# Side-chain changes in a minibinder for the SIN-3 PAH domain

The starting design was a 79-residue helical minibinder that lay with its second helix against a PAH domain of the *Caenorhabditis elegans* paired amphipathic helix protein SIN-3.

Target: GPPRVDEALAYLRVIKSTFSSDVPVYHRFLEIMKDFRAQRIETPDVIEQVAELLYDSPELVLGFNTFLPTG

Starting design: MKTLEEQIAETKRDIKAMKAEIKEANAEYERAIAGAGGGRREALEERHRFLSFLRLVLLDHLQDLLAELKEELKEAKAQ

Predicted complex (target, then binder):
């Protein structure tokens, strides 16, 4: 529900600051989000691609997982 | 090949469309949740939260892009 909007914005701020000097990673993250919104990929694909993208940043992977549907 | 002005206009349209999508999605969610309980309610809440997160990410990016394009245009017009 709506109470998680502040969490989403805080997470996004961390992502942006973390990859401010690694623009291709940030742009790939955006492309994964666009792919899901356009229905080119589904939730399992998003999970896999974000985990592969952010494997060196486990705290960011864990933070992203809090926004996923249970499963 | 798009000019900076064409890119700005396109980005503004995309921002407007994304804001409308967010508003429509919230309204659809409120209608769906009004009659839901138990596991169905939890599933609707989780999916809405995830999609809302994705839309916020994309909206934020479009706003950053617009700001960047406007700076580029300002610099291009300066002598």
């Amino acid at each position: 529900g709506p109470p998680r909007v502040d969490e989403a914005l805080a997470y996004l701020r961390v992502i942006k600051s973390t990859f401010s000097s690694d623009v291709p990673v940030y742009h790939r993250f955006l492309e994964i989000m666009k792919d899901f919104r356009a229905q080119r990929i589904e939730t399992p694909d998003v999970i896999e691609q974000v985990a592969e993208l952010l494997y060196d940043s486990p705290e960011l992977v864990l933070g992203f997982n809090t926004f996923l549907p249970t499963g | 090949m798009k000019t900076l002005e064409e890119q700005i206009a396109e980005t503004k349209r995309d921002i407007k469309a994304m804001k409308a999508e967010i508003k429509e999605a919230n309204a659809e969610y409120e209608r769906a949740i009004a009659g839901a309980g138990g596991g169905r309610r939890e599933a609707l809440e989780e999916r809405h939260r995830f999609l809302s997160f994705l839309r916020l990410v994309l909206l934020d990016h479009l706003q950053d892009l617009l700001a960047e394009l406007k700076e580029e245009l300002k610099e291009a017009k300066a002598q």

Binder F50, F53 and L54 met a hydrophobic surface including target M33, F36, F64 and F67. Binder E46 and R49 hydrogen-bonded to the target backbone, while M18 and E21 reached from helix 1 to target R37. All structures and binding effects described here were computed, not measured.

## 1. Positions 51, 52 and 60

The first candidate changed helix 2: L to H at position 51, S to G at position 52 and D to I at position 60. L51 had touched target F36, S52 had no steady partner, and D60 had met target L12 and K16.

Predicted affinity was flagged as sharply up, and this became the incumbent. H51 kept target F36 and hydrogen-bonded to T43, G52 grazed target P3, and I60 traded a salt bridge for packing against target A8, L9 and L12. Better hydrophobic coverage may have helped, although no change was isolated.

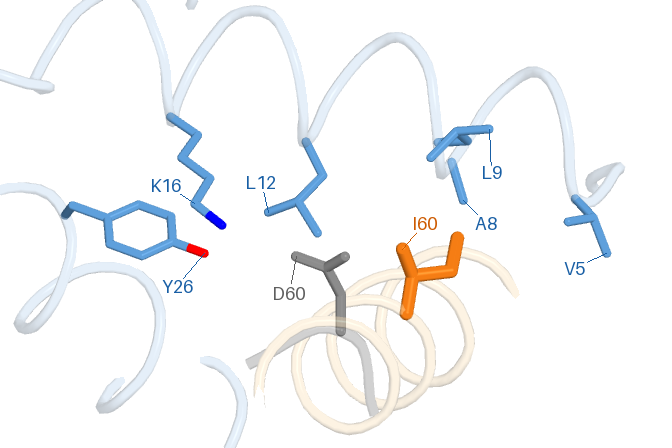
D to I at position 60 (old side chain gray, new orange), with target A8, L9, L12 and K16 (blue). In every panel, a dashed line is a polar contact in that particular model; the discussion ignores those that don't recur across predictions.

## 2. Positions 49 and 55

R to I at position 49 accompanied R to D at position 55. R49 had touched target G1–P3 and F67 and hydrogen-bonded to the T66 backbone; R55 had grazed target F36.

The pair appeared to leave predicted affinity far below the incumbent's. No reliable pose emerged, though isoleucine's inability to make side-chain hydrogen bonds may have contributed.

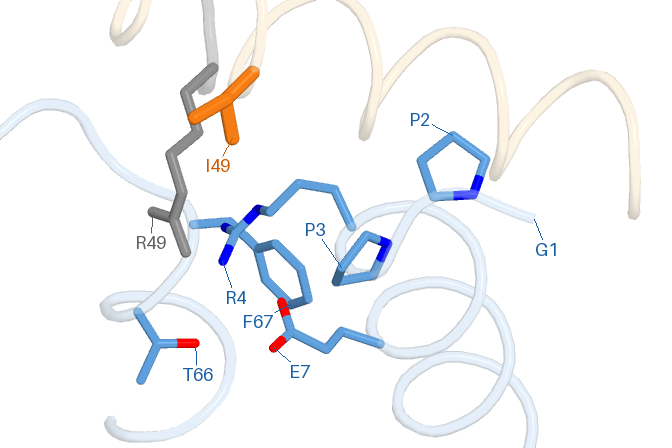
R to I at position 49, with target P3, T66 and F67.

## 3. Positions 18, 46 and 61

This candidate combined M to E at position 18, E to N at position 46 and H to Y at position 61. The old residues had contacted target R37, the P69–T70 loop and L30, respectively.

With these changes, engagement was expected to be severely impaired. The binder could not be placed confidently, leaving the cause unresolved.

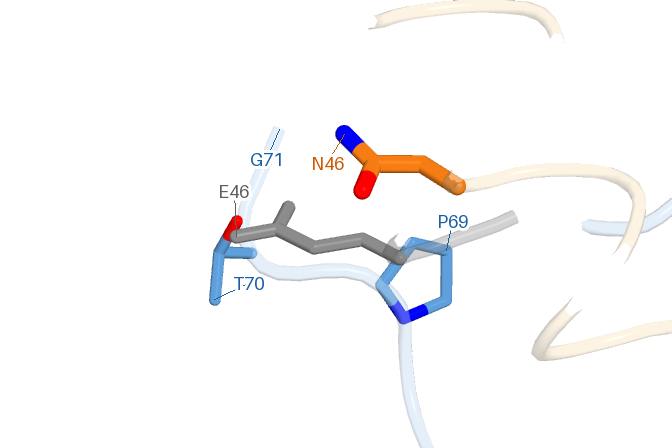
E to N at position 46, with target P69, T70 and G71.

## 4. Position 57

V to A at position 57 trimmed a helix 2 side chain that had rested on target A8 and F29.

With alanine introduced, computed affinity fell steeply. A57 touched target L12 and M33, while binder R49 and H51 lost their hydrogen bonds to target T66 and T43. A methyl group probably underfilled this hydrophobic site.

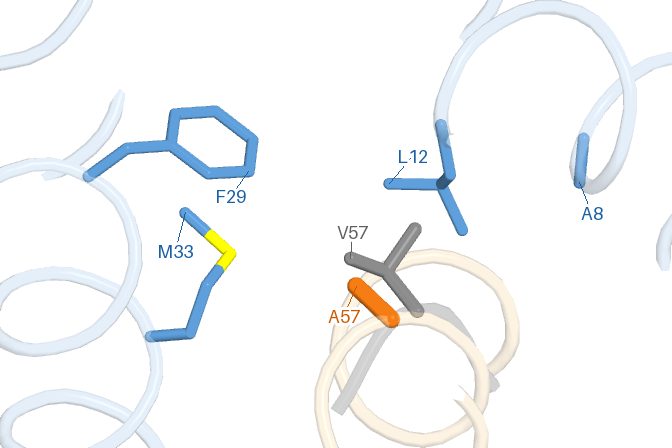
V to A at position 57, with target A8, L12, F29 and M33.

## 5. Positions 14, 21 and 57

The changes were D to E at position 14, E to Q at position 21 and V to M at position 57. Both acids had formed salt bridges with target R37; V57 had touched target A8 and F29.

The affinity prediction pointed down. M57 added target L12, but E14 lost steady contact and Q21 offered target R37 only a hydrogen bond. Lost charge pairing may have outweighed any extra packing.

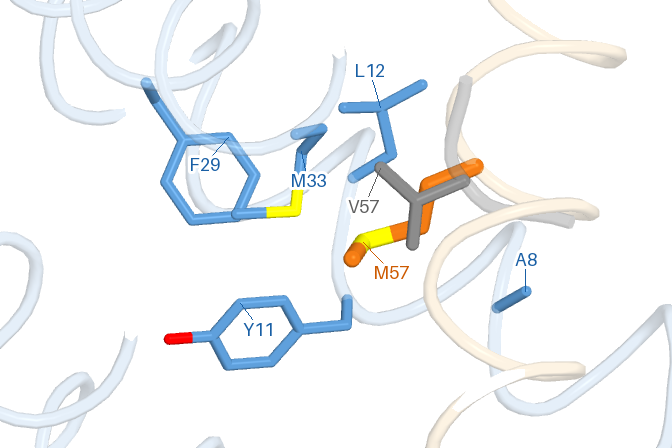
V to M at position 57, with target A8, L12 and F29.

## 6. Positions 51, 53 and 54

H to L at position 51 joined F to R at position 53 and L to M at position 54. H51 had contacted target F36 and T43, while F53 and L54 had covered a patch including target Y11, M33, F64 and F67.

Modelled affinity seemed far lower, and no dependable pose resulted. Placing a charge among aromatic rings was one plausible cause.

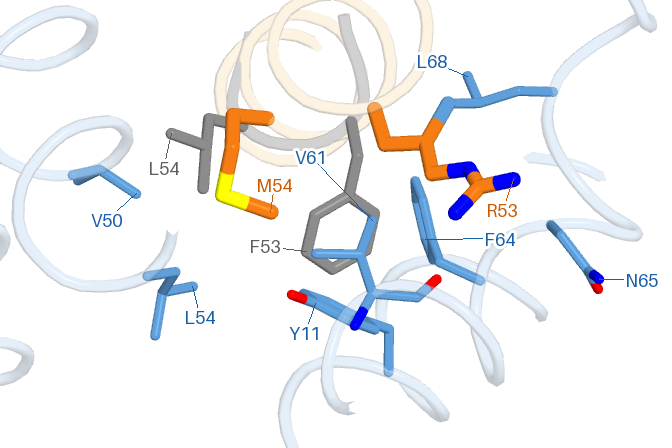
F to R at position 53 and L to M at position 54, with the old binder overlaid on the new pose, near target Y11, F64 and L68.

## 7. Positions 60, 61 and 64

This candidate carried I to F at position 60, H to L at position 61 and D to W at position 64. I60 had touched target A8, L9 and L12, H61 target L30, and D64, faintly, target K16.

Predicted engagement was probably impaired. F60 met target L12 and K16, L61 added target Y26 and F29, and W64 reached target F19 and S20. Losses elsewhere, including the bond from binder R49 to target T66, may have offset this broader coverage.

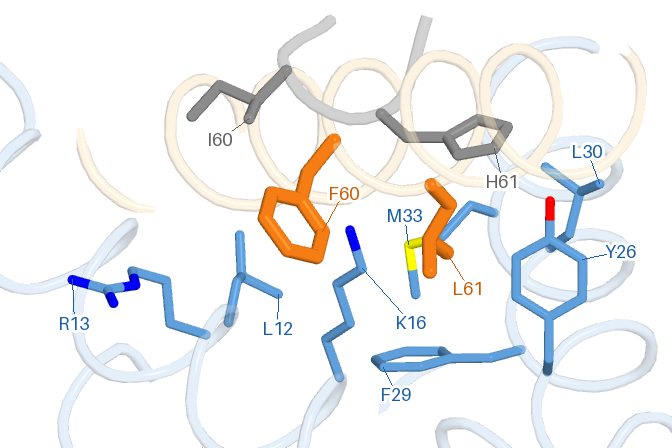
H to L at position 61 and I to F at position 60, with target L12, K16, Y26 and L30.

## 8. Positions 21 and 46

E to S at position 21 came with E to Y at position 46. E21 had paired with target R37, and E46 had hydrogen-bonded to target T70.

With both introduced, predicted affinity dropped greatly. The pose was uncertain, but removing carboxylates suited to these polar partners was a possible cause.

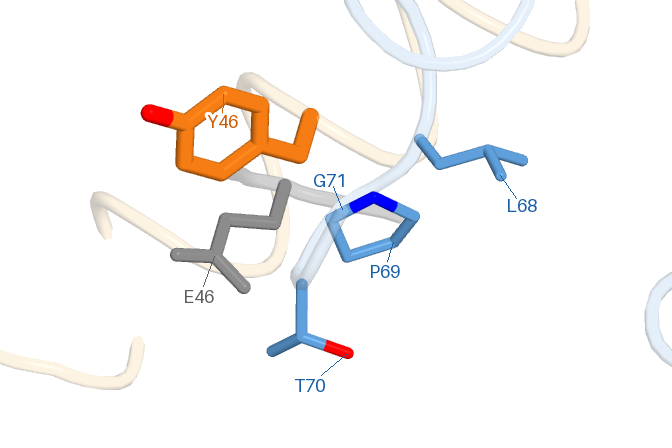
E to Y at position 46, with target P69, T70 and G71.

## 9. Positions 49, 50 and 53

The changes were R to Q at position 49, F to N at position 50 and F to I at position 53. All the old residues had touched target F67, and both rings also met target F64.

Computed affinity registered a large decline. The binder shifted, each new residue contacted target R4, and binder E46 lost its bonds to target T70. The rings had perhaps held the helix in register.

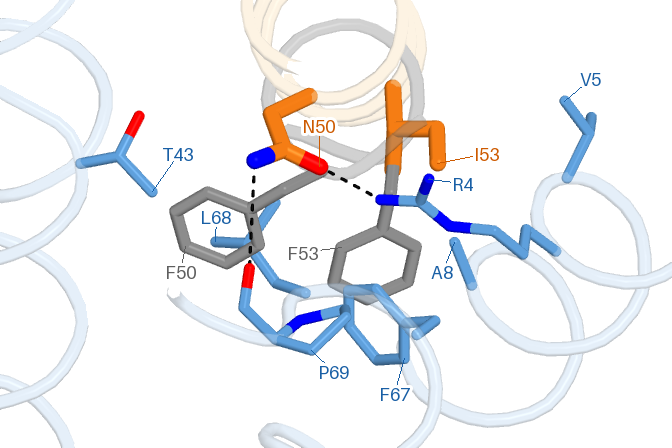
F to N at position 50 and F to I at position 53, with target R4, F67 and L68.

## 10. Positions 18 and 53

M to N at position 18 accompanied F to L at position 53. M18 had lain against target R37, and F53 against target P3, A8, Y11, F64 and F67.

These changes appeared to leave predicted affinity much lower, with no trustworthy pose. Leucine may have filled the aromatic site poorly, though its effect was not isolated.

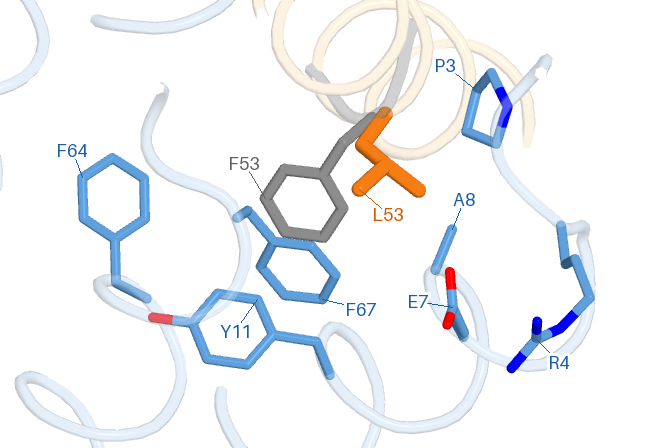
F to L at position 53, with target Y11, F64 and F67.

## 11. Position 49

R to L at position 49 replaced the binder's link to target G1–P3, T66 and F67.

On taking up leucine, the binder was expected to engage less well. L49 only brushed target R4, suggesting that arginine's reach and hydrogen-bonding tip mattered.

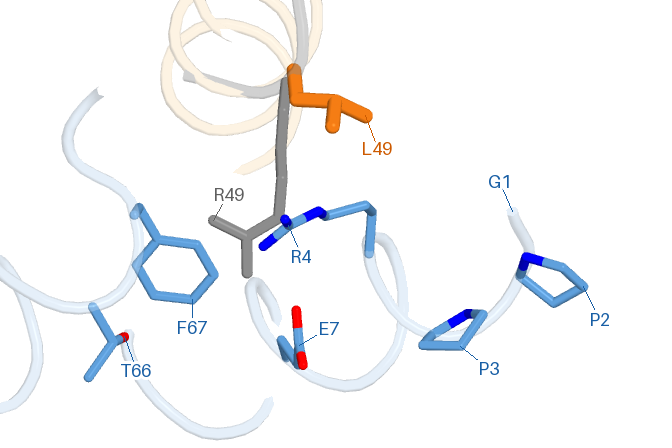
R to L at position 49, with target R4, T66 and F67.

## 12. Position 57

V to I at position 57 enlarged the side chain facing target A8 and F29.

With isoleucine introduced, predicted affinity rose slightly, making this the incumbent. I57 touched target A8, L12 and M33, and binder L56 gained target A8. The extra carbon probably filled the site a little better.

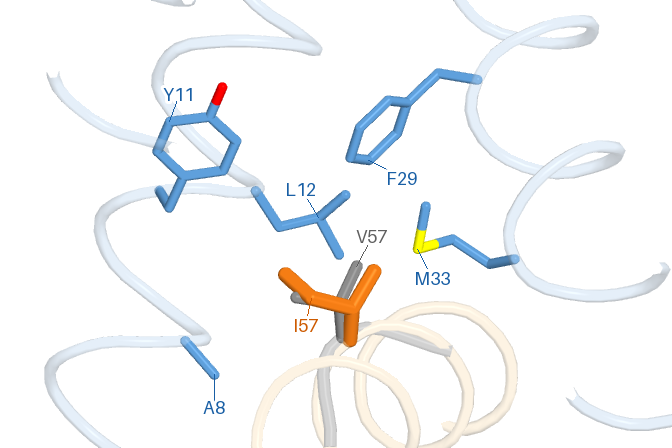
V to I at position 57, with target A8, L12 and M33.

## 13. Positions 21, 47 and 53

This candidate combined E to N at position 21, R to Y at position 47 and F to L at position 53. E21 had paired with target R37, R47 had no steady partner, and F53 had occupied the target's aromatic site.

Predicted affinity was marked far down, and the pose was unresolved. Suspicion again fell on losing the F53 ring, though the missing E21 charge could also have contributed.

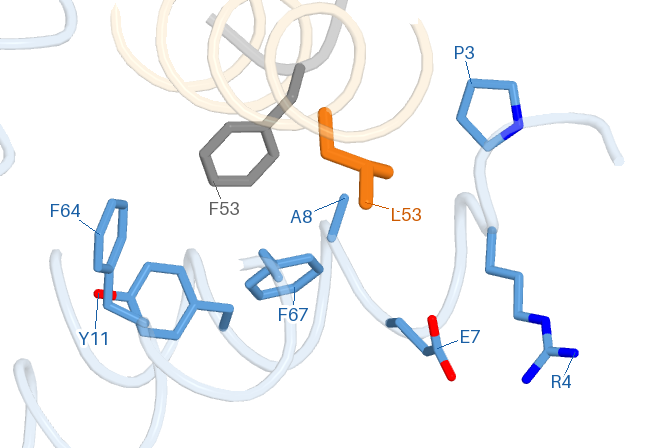
F to L at position 53, with target A8, Y11, F64 and F67.

## 14. Position 46

E to D at position 46 shortened the acid contacting target P69, T70 and G71.

This seemed to leave modelled affinity about where it was, and the incumbent stayed. D46 retained the hydrogen bonds to target T70, so either carboxylate apparently sufficed.

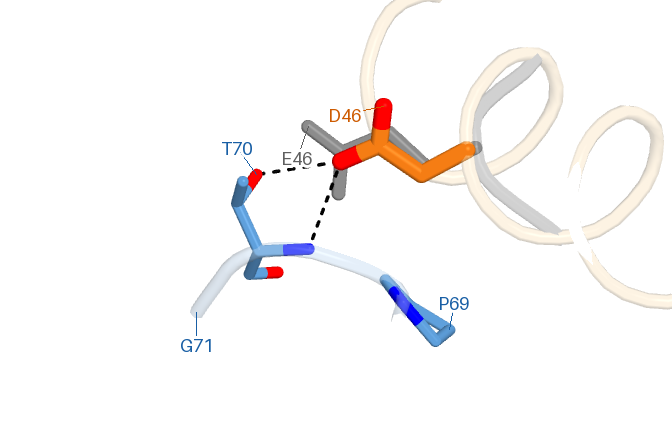
E to D at position 46, with target P69, T70 and G71.

## 15. Positions 49 and 68

R to Q at position 49 joined E to Q at position 68. R49 had contacted target T66 and F67, and E68 had formed a salt bridge with target K16.

With both glutamines, engagement was predicted to weaken. Q49 bonded to the target G1 backbone instead, and Q68 had no steady partner. Either loss could have been responsible.

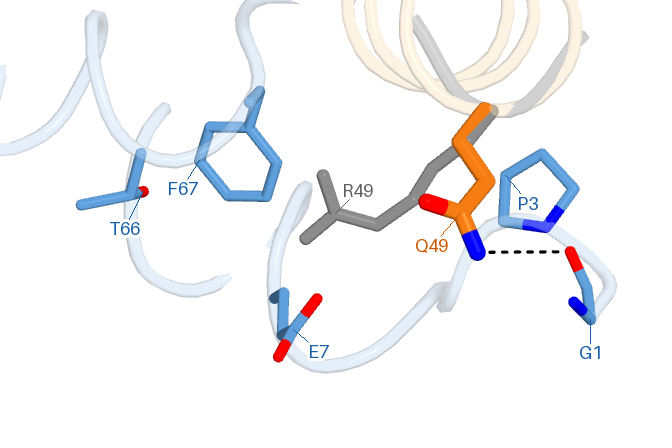
R to Q at position 49, with target G1, T66 and F67.

## 16. Positions 49, 50 and 56

The changes were R to N at position 49, F to W at position 50 and L to F at position 56. R49 had held target T66 and F67, F50 had sat among target T43, F64 and F67–P69, and L56 had touched target P3, V5 and A8.

With these introduced, computed affinity fell. W50 added target F36 and V46 and hydrogen-bonded to T43, while N49 and F56 met target R4. Lost bonds to the target backbone at T66 and T70 may have outweighed those gains.

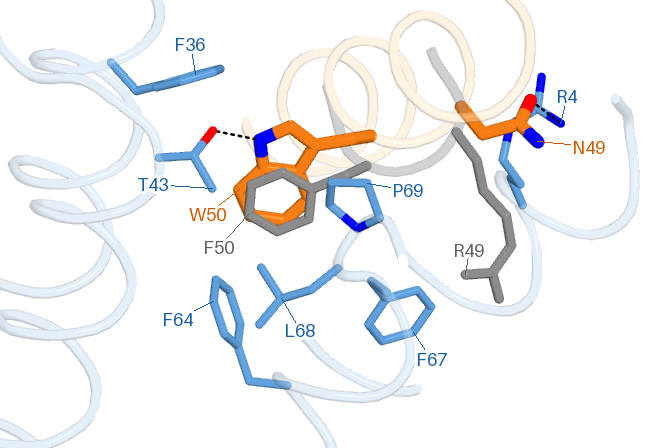
F to W at position 50 and R to N at position 49, with target R4, F36 and T43.

## 17. Position 21

E to D at position 21 shortened a salt-bridge partner of target R37.

The affinity prediction read lower. D21 kept the bridge, but binder D14 lost its own. The shorter acid perhaps held the arginine less favorably.

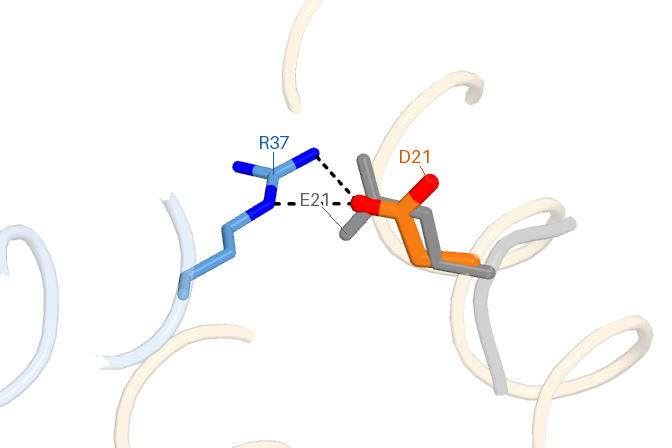
E to D at position 21, with target R37.

## 18. Positions 46 and 54

E to D at position 46 accompanied L to V at position 54. E46 had contacted target P69–G71, and L54 target M33, F36 and F64.

The pair appeared to leave predicted affinity higher, and both entered the incumbent. D46 kept target T70, V54 kept target M33 and F36, and binder F50 gained target F36 while losing F67. Since D46 alone was neutral, valine probably drove the gain, alone or with D46. The contacts did not clearly explain it, as polar links from binder D14 and H51 also disappeared.

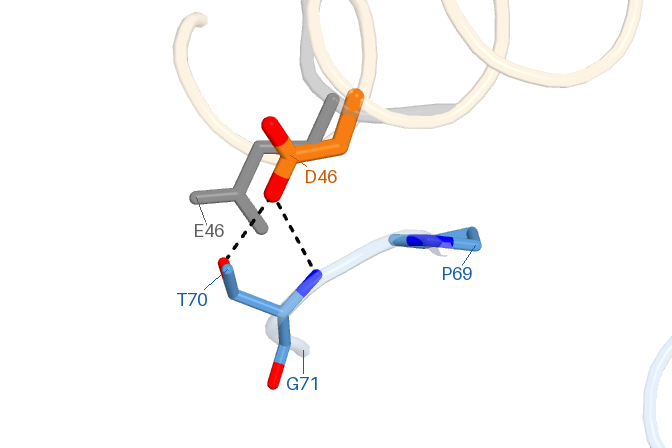
E to D at position 46, beside target P69, T70 and G71.

## 19. Position 18

M to Q at position 18 replaced a side chain resting against target R37.

With glutamine, engagement was expected to suffer. Q18 hydrogen-bonded to target R37, but binder E21 lost its salt bridge, suggesting competition for the arginine.

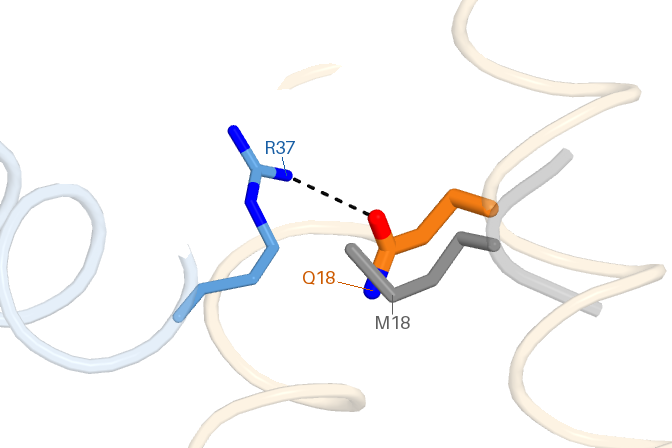
M to Q at position 18, with target R37.

## The best design

Candidate 18 ranked highest, with a confidently modelled interface and predicted binding far better than the start. It carried H51, G52 and I60 from candidate 1, I57 from candidate 12, and its own D46 and V54.

Final design: MKTLEEQIAETKRDIKAMKAEIKEANAEYERAIAGAGGGRREALEDRHRFHGFVRLILLIHLQDLLAELKEELKEAKAQ

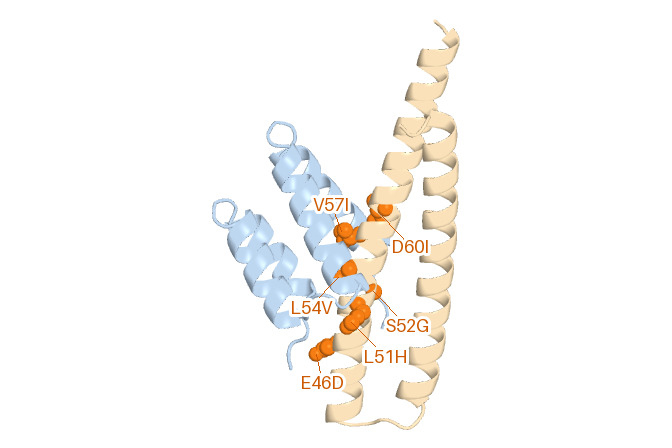
The final complex, with the target pale blue, the binder pale orange and side chains differing from the start as orange spheres.

## What the predictions favored

The predictions favored a hydrophobic face on binder helix 2: phenylalanines at 50 and 53 against the target's aromatic residues, compact valine at 54, and isoleucine at 57 and 60 near target A8 and L12. Support for positions 50, 53 and 60 came only from combined changes.

Around that face, they favored an acid at binder position 46 for target T70, arginine at 49 for the target T66 backbone, and methionine at 18 with glutamate at 21 for target R37. They argued against alanine at 57, replacing binder R49 or either phenylalanine, shortening or neutralizing binder E21, and adding bulk at the expense of existing polar bonds.